The target is the bacterial cytotoxic translational repressor of a toxin-antitoxin stability system.

Target sequence: MKWIIETTKKAGKQLNKLPESARLAYFTLAKEMELYGPYRTNWQHYGKLKNSDDCYHCHIVSGKPTYVVCWEIQDKKLKILEVYYVGTHENVPY

Starting antibody Fv, numbered sequentially along each chain: VH: EVQLLESGGGLVQPGGSLRLSCAASGFTSSLATMSWVRQAPGKGLEWVSAIYIKFGFTYYADSVKGRFTISRDNSKNTLYLQMNSLRAEDTAVYYCAKDDRHIDYWGQGTLVTVSS VL: DIQMTQSPSSLSASVGDRVTITCRASQSIGRLLNWYQQKPGKAPKLLIYAADKLQSGVPSRFSGSGSGTDFTLTISSLQPEDFATYYCQQDYDSPLYTFGQGTKVEIK

Computed backbone of the complex, before any changes:
């Protein structure tokens, strides 16, 4: 059973503001999570966020600026995760 | 089960316009897309355009950018491809395709012929 | 822009033969590669997704392998209904798909 990839309303609006290259990279990451789950060790700077048991991040585009995605595992049994941030490294919510 | 049904193909002169339609429904993934893929007579498959159903982002092959517009109506049951400034090299069978969690549905195709 | 190159462009085979088709991407695409079958006058049909995952309803004689830039579709024992054209397609730049040029499998 594949993972369900949800996005918050805020993250959805952030997707609209991304340059095309970052938006394409986001959708590559999201498709990998749908197929293979939330543990994306193959992505740059992938890691679990220290203030949470189930929040994760990675870099999707390195450069000026660097773009970051943050997601939370909502339910491991139902395989649901939620992307709550897609934006620049300077504005990360952690 | 979802059926995809294209319409709107036909014969048109160079520089003319056509609008293709594709009826579709039943999306489950937030990553679901609808696409147009074409195949010139005796040739391979060429991706033309796509739209993310949830987010509305649209994408185009370089060969059609600026001339073709992909869209979806307010009911979200019909995908369109508006084709302007048609050229002979646009002659092909046009398929609409749906990708929802890699459950892949294709229509039967509609022929567009661009000829003087 | 990711280019997909298939080899061979055509091949002849007999029923029962093992058939191998290769696909090379111009850059690494991980395992985000699909294989399609198309018969004359019909729309393409998805066989394999994510390099090695069999689509529902596709016979087990079809298999896929590879990652990075080099991918293989294998038909372990060719059947009469398998004479068709096969396309690889990268899914890495979703939804900017790129298809290989196709491989026609013909009866010997």
């Amino acid at each position: 059973m594949k993972w369900i990839i949800e996005t918050t309303k805020k993250a959805g609006k952030q997707l609209n503001k991304l340059p095309e290259s970052a938006r394409l990279a986001y959708f590559t990451l999201a498709k990998e999570m749908e197929l293979y789950g939330p543990y994306r060790t193959n992505w740059q700077h992938y890691g679990k966020l220290k203030n949470s048991d189930d929040c994760y991040h990675c870099h999707i585009v390195s450069g000026k600026p660097t773009y970051v995605v943050c997601w939370e595992i909502q339910d491991k049994k139902l395989k649901i995760l939620e992307v709550y941030y897609v934006g620049t490294h300077e504005n990360v919510p952690y | 089960e979802v059926q995809l049904l294209e319409s709107g193909g036909g014969l048109v002169q160079p520089g003319g316009s056509l609008r293709l339609s594709c009826a579709a429904s039943g999306f489950t993934s937030s990553l679901a897309t609808m696409s147009w893929v074409r195949q010139a007579p005796g040739k391979g498959l060429e991706w033309v355009s796509a739209i993310y159903i949830k987010f509305g982002f649209t994408y185009y092959a370089d060969s059609v950018k600026g001339r073709f517009t992909i869209s979806r109506d307010n009911s979200k049951n019909t995908l369109y491809l508006q084709m302007n400034s048609l050229r002979a090299e646009d002659t092909a069978v046009y398929y609409c395709a749906k990708d929802d969690r890699h459950i892949d549905y294709w229509g039967q195709g509609t022929l567009v012929t661009v000829s003087s | 822009d990711i280019q997909m190159t298939q080899s061979p462009s055509s091949l002849s085979a007999s029923v029962g033969d093992r058939v191998t088709i290769t696909c090379r991407a111009s850059q690494s695409i991980g395992r985000l590669l699909n294989w399609y079958q198309q018969k004359p006058g019909k729309a393409p049909k998805l066989l394999i997704y994510a390099a090695d995952k069999l689509q529902s309803g596709v016979p087990s004689r079809f298999s896929g392998s590879g990652s990075g830039t080099d991918f293989t579709l294998t038909i372990s024992s060719l059947q009469p209904e398998d004479f068709a054209t096969y396309y690889c397609q990268q899914d890495y730049d979703s939804p900017l798909y790129t298809f290989g040029q196709g491989t026609k499998v013909e009866i010997k």

Every structure and outcome here is a computed prediction, and none has been confirmed by experiment.

The first candidate carries VH R101S. In the starting design, which is our initial baseline, this CDR-H3 arginine rests against target K2 and E34. Our model suggests that the swap enhances recognition of the target. The serine hydrogen bonds to both residues, and its backbone bonds to target K31. A small, neutral side chain probably fits among these lysines more easily than a long, positive one. R101S joins the baseline.

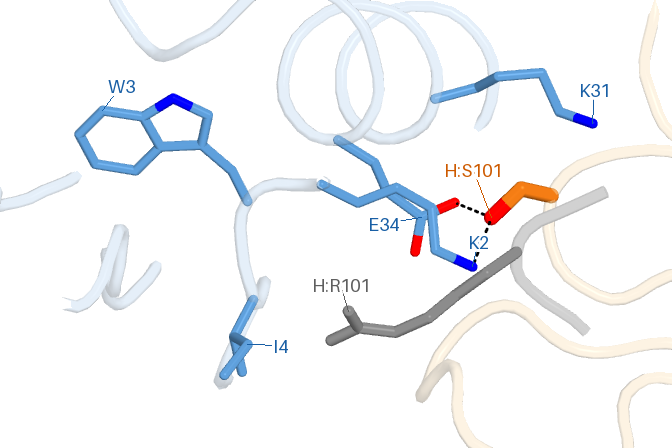
VH R101S is shown near target K2, K31 and E34, with the old side chain in gray, the new one in orange and target residues in blue. Each close-up shows one of several predicted models, with close polar atoms joined by dashes; a bond that most other predictions lack is treated as absent in the text.

Next comes VH F55G in CDR-H2, where the phenylalanine lies against target L15 and F27. Predicted affinity after this swap stands far below that of the baseline. The complex cannot be modelled reliably, so there are no new contacts to read. Glycine presumably leaves a hydrophobic patch uncovered, and it may also make the loop more flexible. F55 stays.

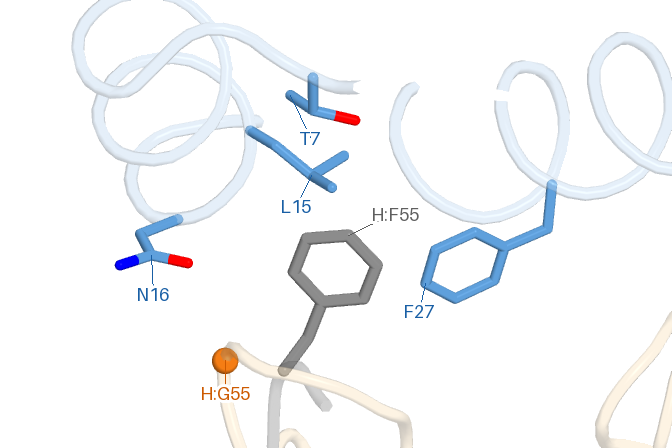
VH F55G is shown with target T7, L15, N16 and F27.

VL L32S changes a CDR-L1 leucine that leans on target K31. Compared with the baseline, it is predicted to produce much looser binding. No dependable placement on the target emerges. A lysine has a long hydrocarbon stem beneath its charge, and leucine may cover that stem in a way serine cannot. The swap is dropped.

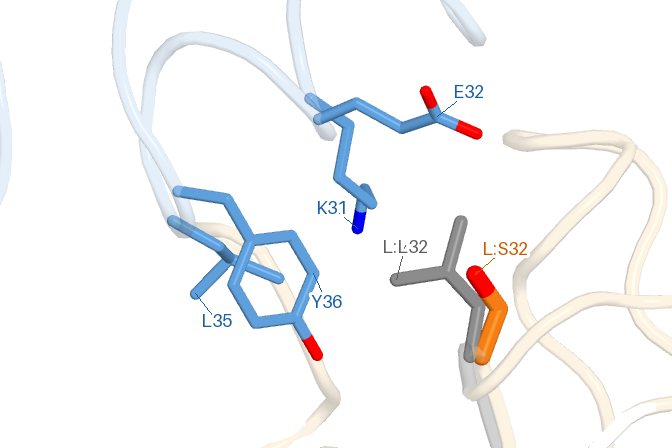
VL L32S is overlaid on the earlier design's pose beside target K31, E32, L35 and Y36.

Another candidate combines VH S29D/VL D93E. VH S29, in CDR-H1, hydrogen bonds to target E34, while VL D93, in CDR-L3, only grazes target L24 and T28. Our model suggests that the pair has little effect on recognition. VH D29 forms a salt bridge with target K2 but also sits near the negative charge of E34, and VL E93 remains as peripheral as the aspartate. Attraction and repulsion may cancel, although neither swap is tested alone. Neither is kept.

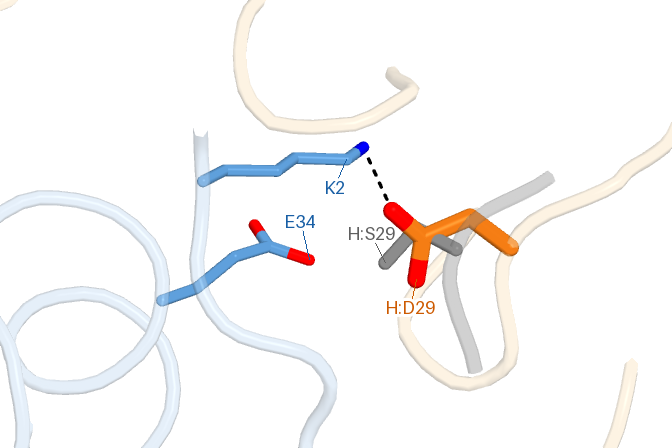
VH S29D appears with target K2 and E34.

VL Y92D alters a CDR-L3 tyrosine that presses against target T28 and hydrogen bonds to it through its own backbone. Computed affinity falls far below the baseline's. The binding arrangement becomes uncertain. Aspartate could in principle make the same backbone bond, so the likelier causes are the missing ring or the added negative charge, perhaps repelled by nearby target E32. Y92 remains.

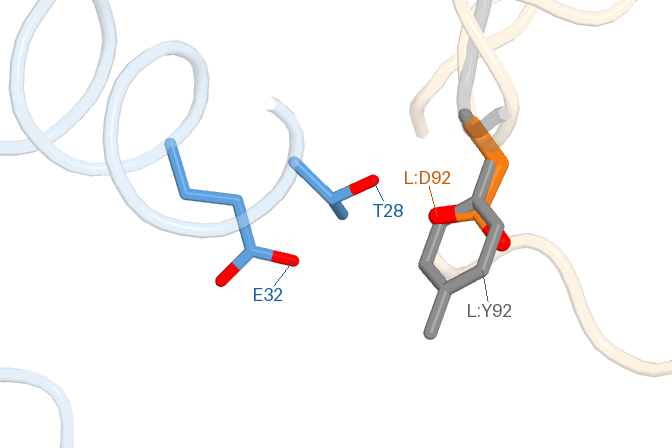
VL Y92D is laid onto the earlier design's pose near target T28 and E32.

VH F57L returns us to CDR-H2, where the phenylalanine spans target L15, N16, R23 and F27. Set against the baseline, this swap produces far looser binding in the prediction. There is no trustworthy structure to inspect. Since leucine is also hydrophobic, the site seems to need something more, plausibly the breadth and flat face of a ring. The baseline is unchanged.

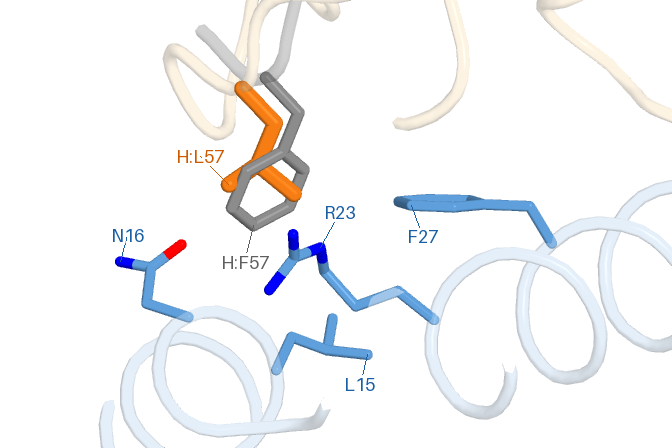
VH F57L is shown among target L15, N16, R23 and F27.

VH F57S replaces the same ring, with the same target neighbours, by a small polar group. Our model suggests that it greatly hinders recognition. Again the antibody finds no well-defined position. Serine offers even less nonpolar surface than leucine, which fits the idea that this patch needs broad cover. F57 is retained.

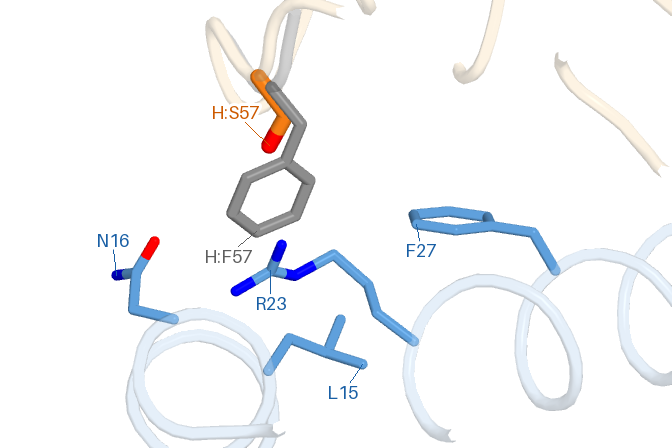
VH F57S is superimposed on the earlier design's pose with target L15, N16, R23 and F27.

Now consider VH F55Y/VL S94P. VH F55 sits on target L15 and F27, and in the current baseline VL S94, in CDR-L3, just brushes target L24, F27 and K31. Predicted affinity after the pair stands above that of the baseline. The tyrosine preserves the phenylalanine's packing, and the proline lightly meets the serine's neighbours plus target T28. VL D91 no longer rests against target K31. Keeping a ring at VH 55 probably protects what glycine gives up, and proline may stiffen CDR-L3, but the gain cannot be assigned to either swap. Both are carried forward.

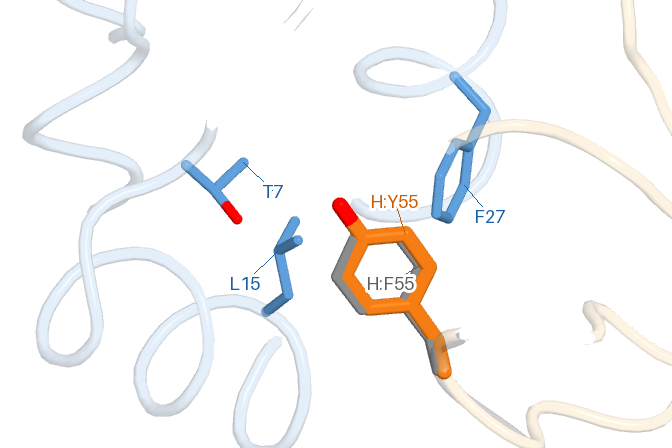
VH F55Y appears beside target T7, L15 and F27.

VH K54Y changes a CDR-H2 lysine that now makes only glancing contact with target T7. Compared with the baseline, it is expected to produce much looser binding. The prediction gives no reliable complex, and so faint an original contact does not explain the loss. The rigid ring may fit poorly, or the positive charge may matter. K54 stays.

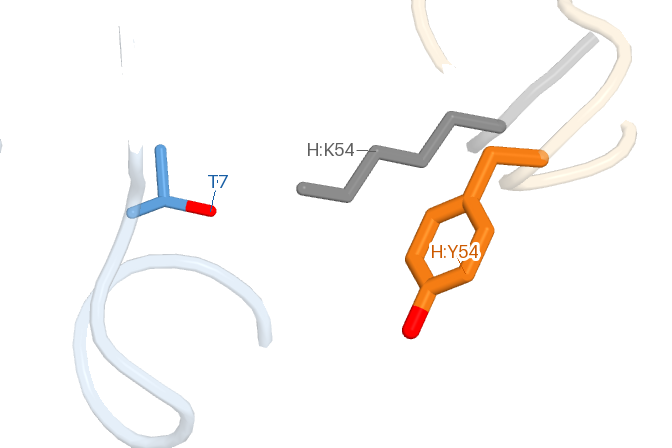
VH K54Y is placed on the earlier design's pose next to target T7.

VL D93L revisits the aspartate that skims target L24 and T28. Our model suggests that this swap enhances recognition. Leucine touches those residues just as lightly, but its neighbour VL P94 now settles against target F27. Removing a charge beside a largely nonpolar surface may help the loop seat itself, a benefit the earlier glutamate would not offer. D93L enters the baseline.

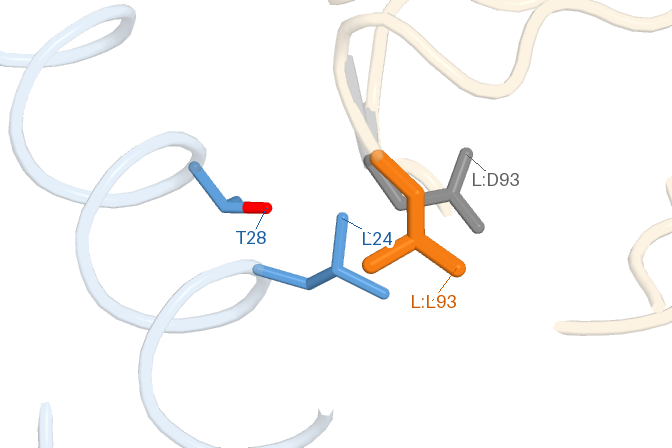
VL D93L is shown with target L24 and T28.

VH S30I acts on a CDR-H1 serine that hydrogen bonds to the backbone of target I5. Modelled affinity after the swap stands below that of the baseline. Isoleucine lies against target I5 and E6, and VL P94 gains contact with target K31, but the hydrogen bond is gone. The added packing apparently fails to make up for leaving a backbone group on the target's strand without its partner. S30 is kept.

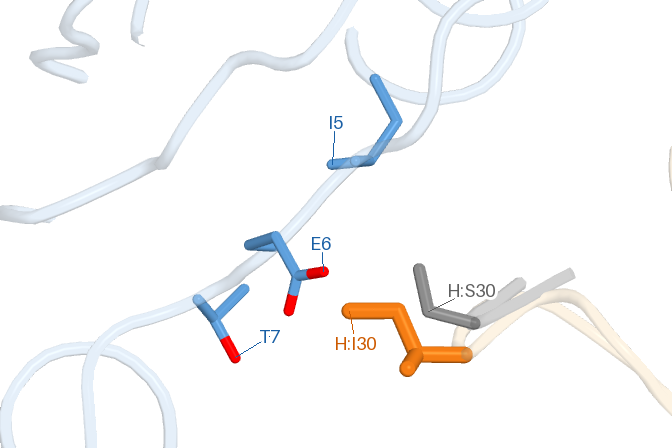
VH S30I appears alongside target I5, E6 and T7.

One position along, VH L31S replaces a leucine nestled against target F27, A30 and E34. Relative to the baseline, it produces far looser predicted binding. The serine has no consistent contact with the target. Hydrogen bonds also disappear from VH S29 to target E34, from VH S30 to the target I5 backbone, and from VH Y55 to target T7. In exchange, VH K54 bonds to target T7 and VL L93 engages target L24 and T28. The leucine probably serves as an anchor that holds nearby polar groups in register, and it stays.

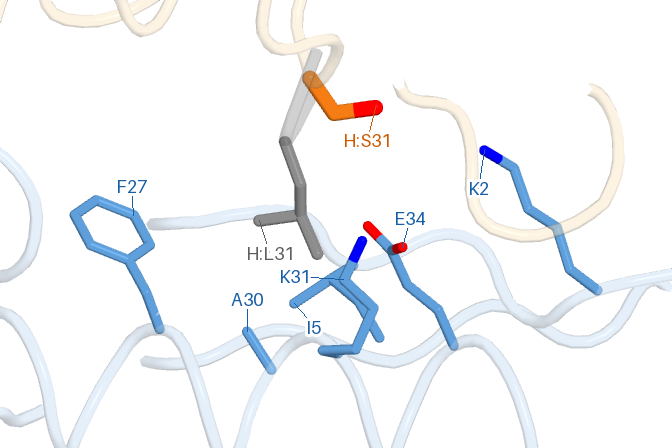
VH L31S is shown with target K2, I5, F27, A30, K31 and E34.

VH D104F changes a CDR-H3 aspartate that makes no lasting contact with the target. Our model suggests that the swap improves recognition. The phenylalanine also stays clear of the target, but contacts elsewhere in the loop shift. VH H102 now lies against target K31 and hydrogen bonds to its backbone, while VH S101 trades its earlier bonds for one from its own backbone to target K2. The effect thus seems indirect, perhaps through a change in loop shape. D104F is carried forward.

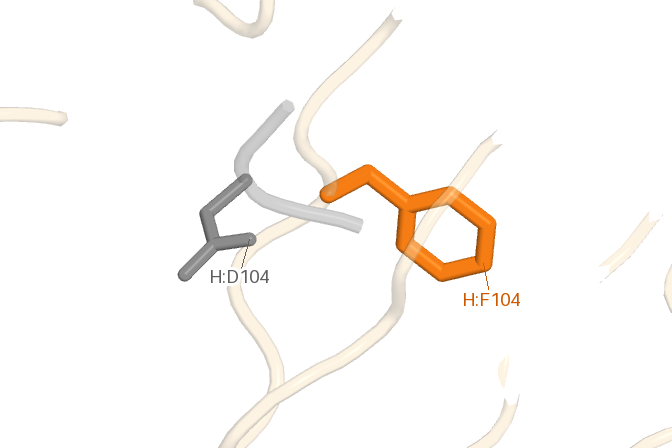
VH D104F is shown with no target residue close enough to be drawn.

VL L93D puts aspartate back in place of the leucine at the fringe of target L24 and T28. Predicted affinity stands below the baseline's. The aspartate makes the same faint contacts, so these do not explain the difference. Still, the comparison favors leucine in both directions, possibly because a charge here is partly shielded from water. L93 remains.

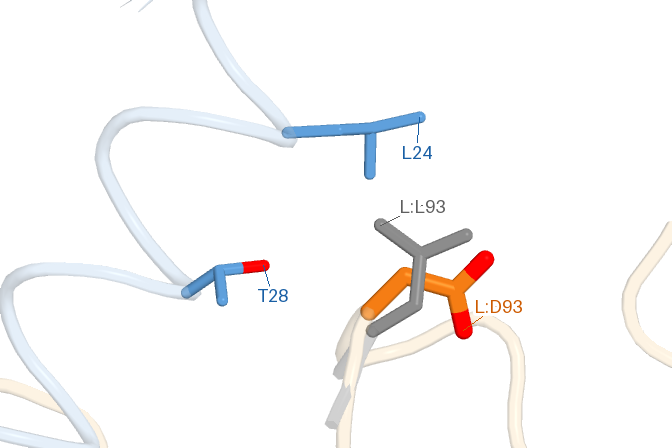
VL L93D appears near target L24 and T28.

VH F57A/VL Y92K exchanges an aromatic residue on each chain. VH F57 covers target L15, N16, R23 and F27, and VL Y92 holds target T28 through packing and a backbone hydrogen bond. Compared with the baseline, the pair is computed to produce much looser binding. The alanine scarcely reaches target R23, whereas the lysine keeps both kinds of contact with T28. Together with the other swaps at VH 57, this points to the loss of that ring as the likely cause, though it does not show that the lysine is harmless. Both are discarded.

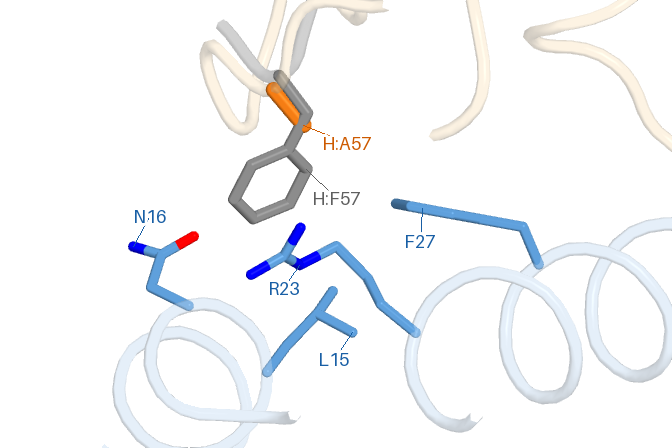
VH F57A is shown facing target L15, N16, R23 and F27.

VL K53W changes a CDR-L2 lysine that rests on target L35. Our model suggests that it leaves recognition about the same. Tryptophan lies on L35 too and picks up no new partner. The lysine's hydrocarbon stem may already supply all the packing this spot can use. The baseline keeps K53.

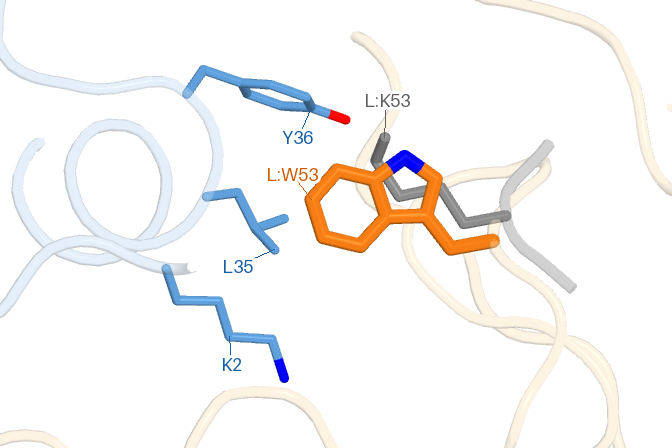
VL K53W appears with target K2, L35 and Y36.

The best design overall carries VH F55Y/R101S/D104F and VL D93L/S94P. It is predicted to bind far better than the starting antibody, and its interface is modelled with confidence.

Final sequence: VH: EVQLLESGGGLVQPGGSLRLSCAASGFTSSLATMSWVRQAPGKGLEWVSAIYIKYGFTYYADSVKGRFTISRDNSKNTLYLQMNSLRAEDTAVYYCAKDDSHIFYWGQGTLVTVSS VL: DIQMTQSPSSLSASVGDRVTITCRASQSIGRLLNWYQQKPGKAPKLLIYAADKLQSGVPSRFSGSGSGTDFTLTISSLQPEDFATYYCQQDYLPPLYTFGQGTKVEIK

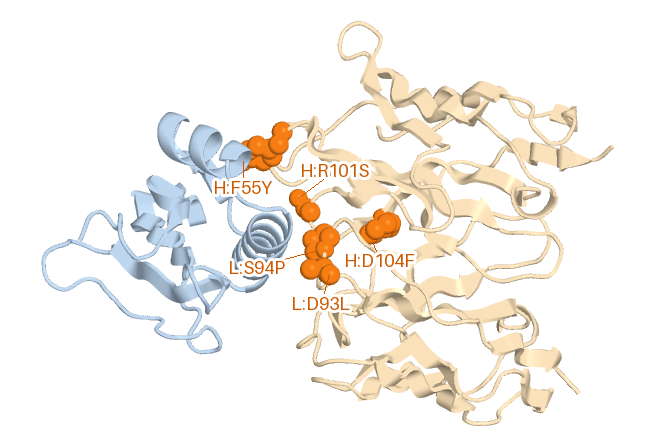
The whole final complex is shown with the target in pale blue, the binder in pale orange and the side chains that differ from the start as orange spheres.

The predictions favor a binder that covers the hydrophobic surface around target L15, F27 and A30. That means phenylalanine at VH 57, an aromatic ring at VH 55 and leucine at VH 31, with VH Y52 also resting on target F27. Tyrosine at VH 55 additionally hydrogen bonds to target T7 in the final complex. On VL, they favor tyrosine at 92 against target T28, leucine over aspartate at 93, and leucine over serine at 32. VL P94 ends up against target K31, although its benefit is never separated from that of VH Y55.

Around this core, the predictions favor small hydrogen-bonding residues: serine at VH 30 for the target I5 backbone, and serine at VH 101 beside target K2. In the final model, VH S29 bonds to target E34, VH D99 forms a salt bridge with target K31, and VH H102 engages both, apparently helped by phenylalanine at VH 104.

The changes to avoid are shrinking the hydrophobic anchors, trading the VH S30 hydrogen bond for bulk, placing aspartate at VL 92 or 93, and putting tyrosine in place of VH K54. A larger side chain at VL 53 brings no predicted gain.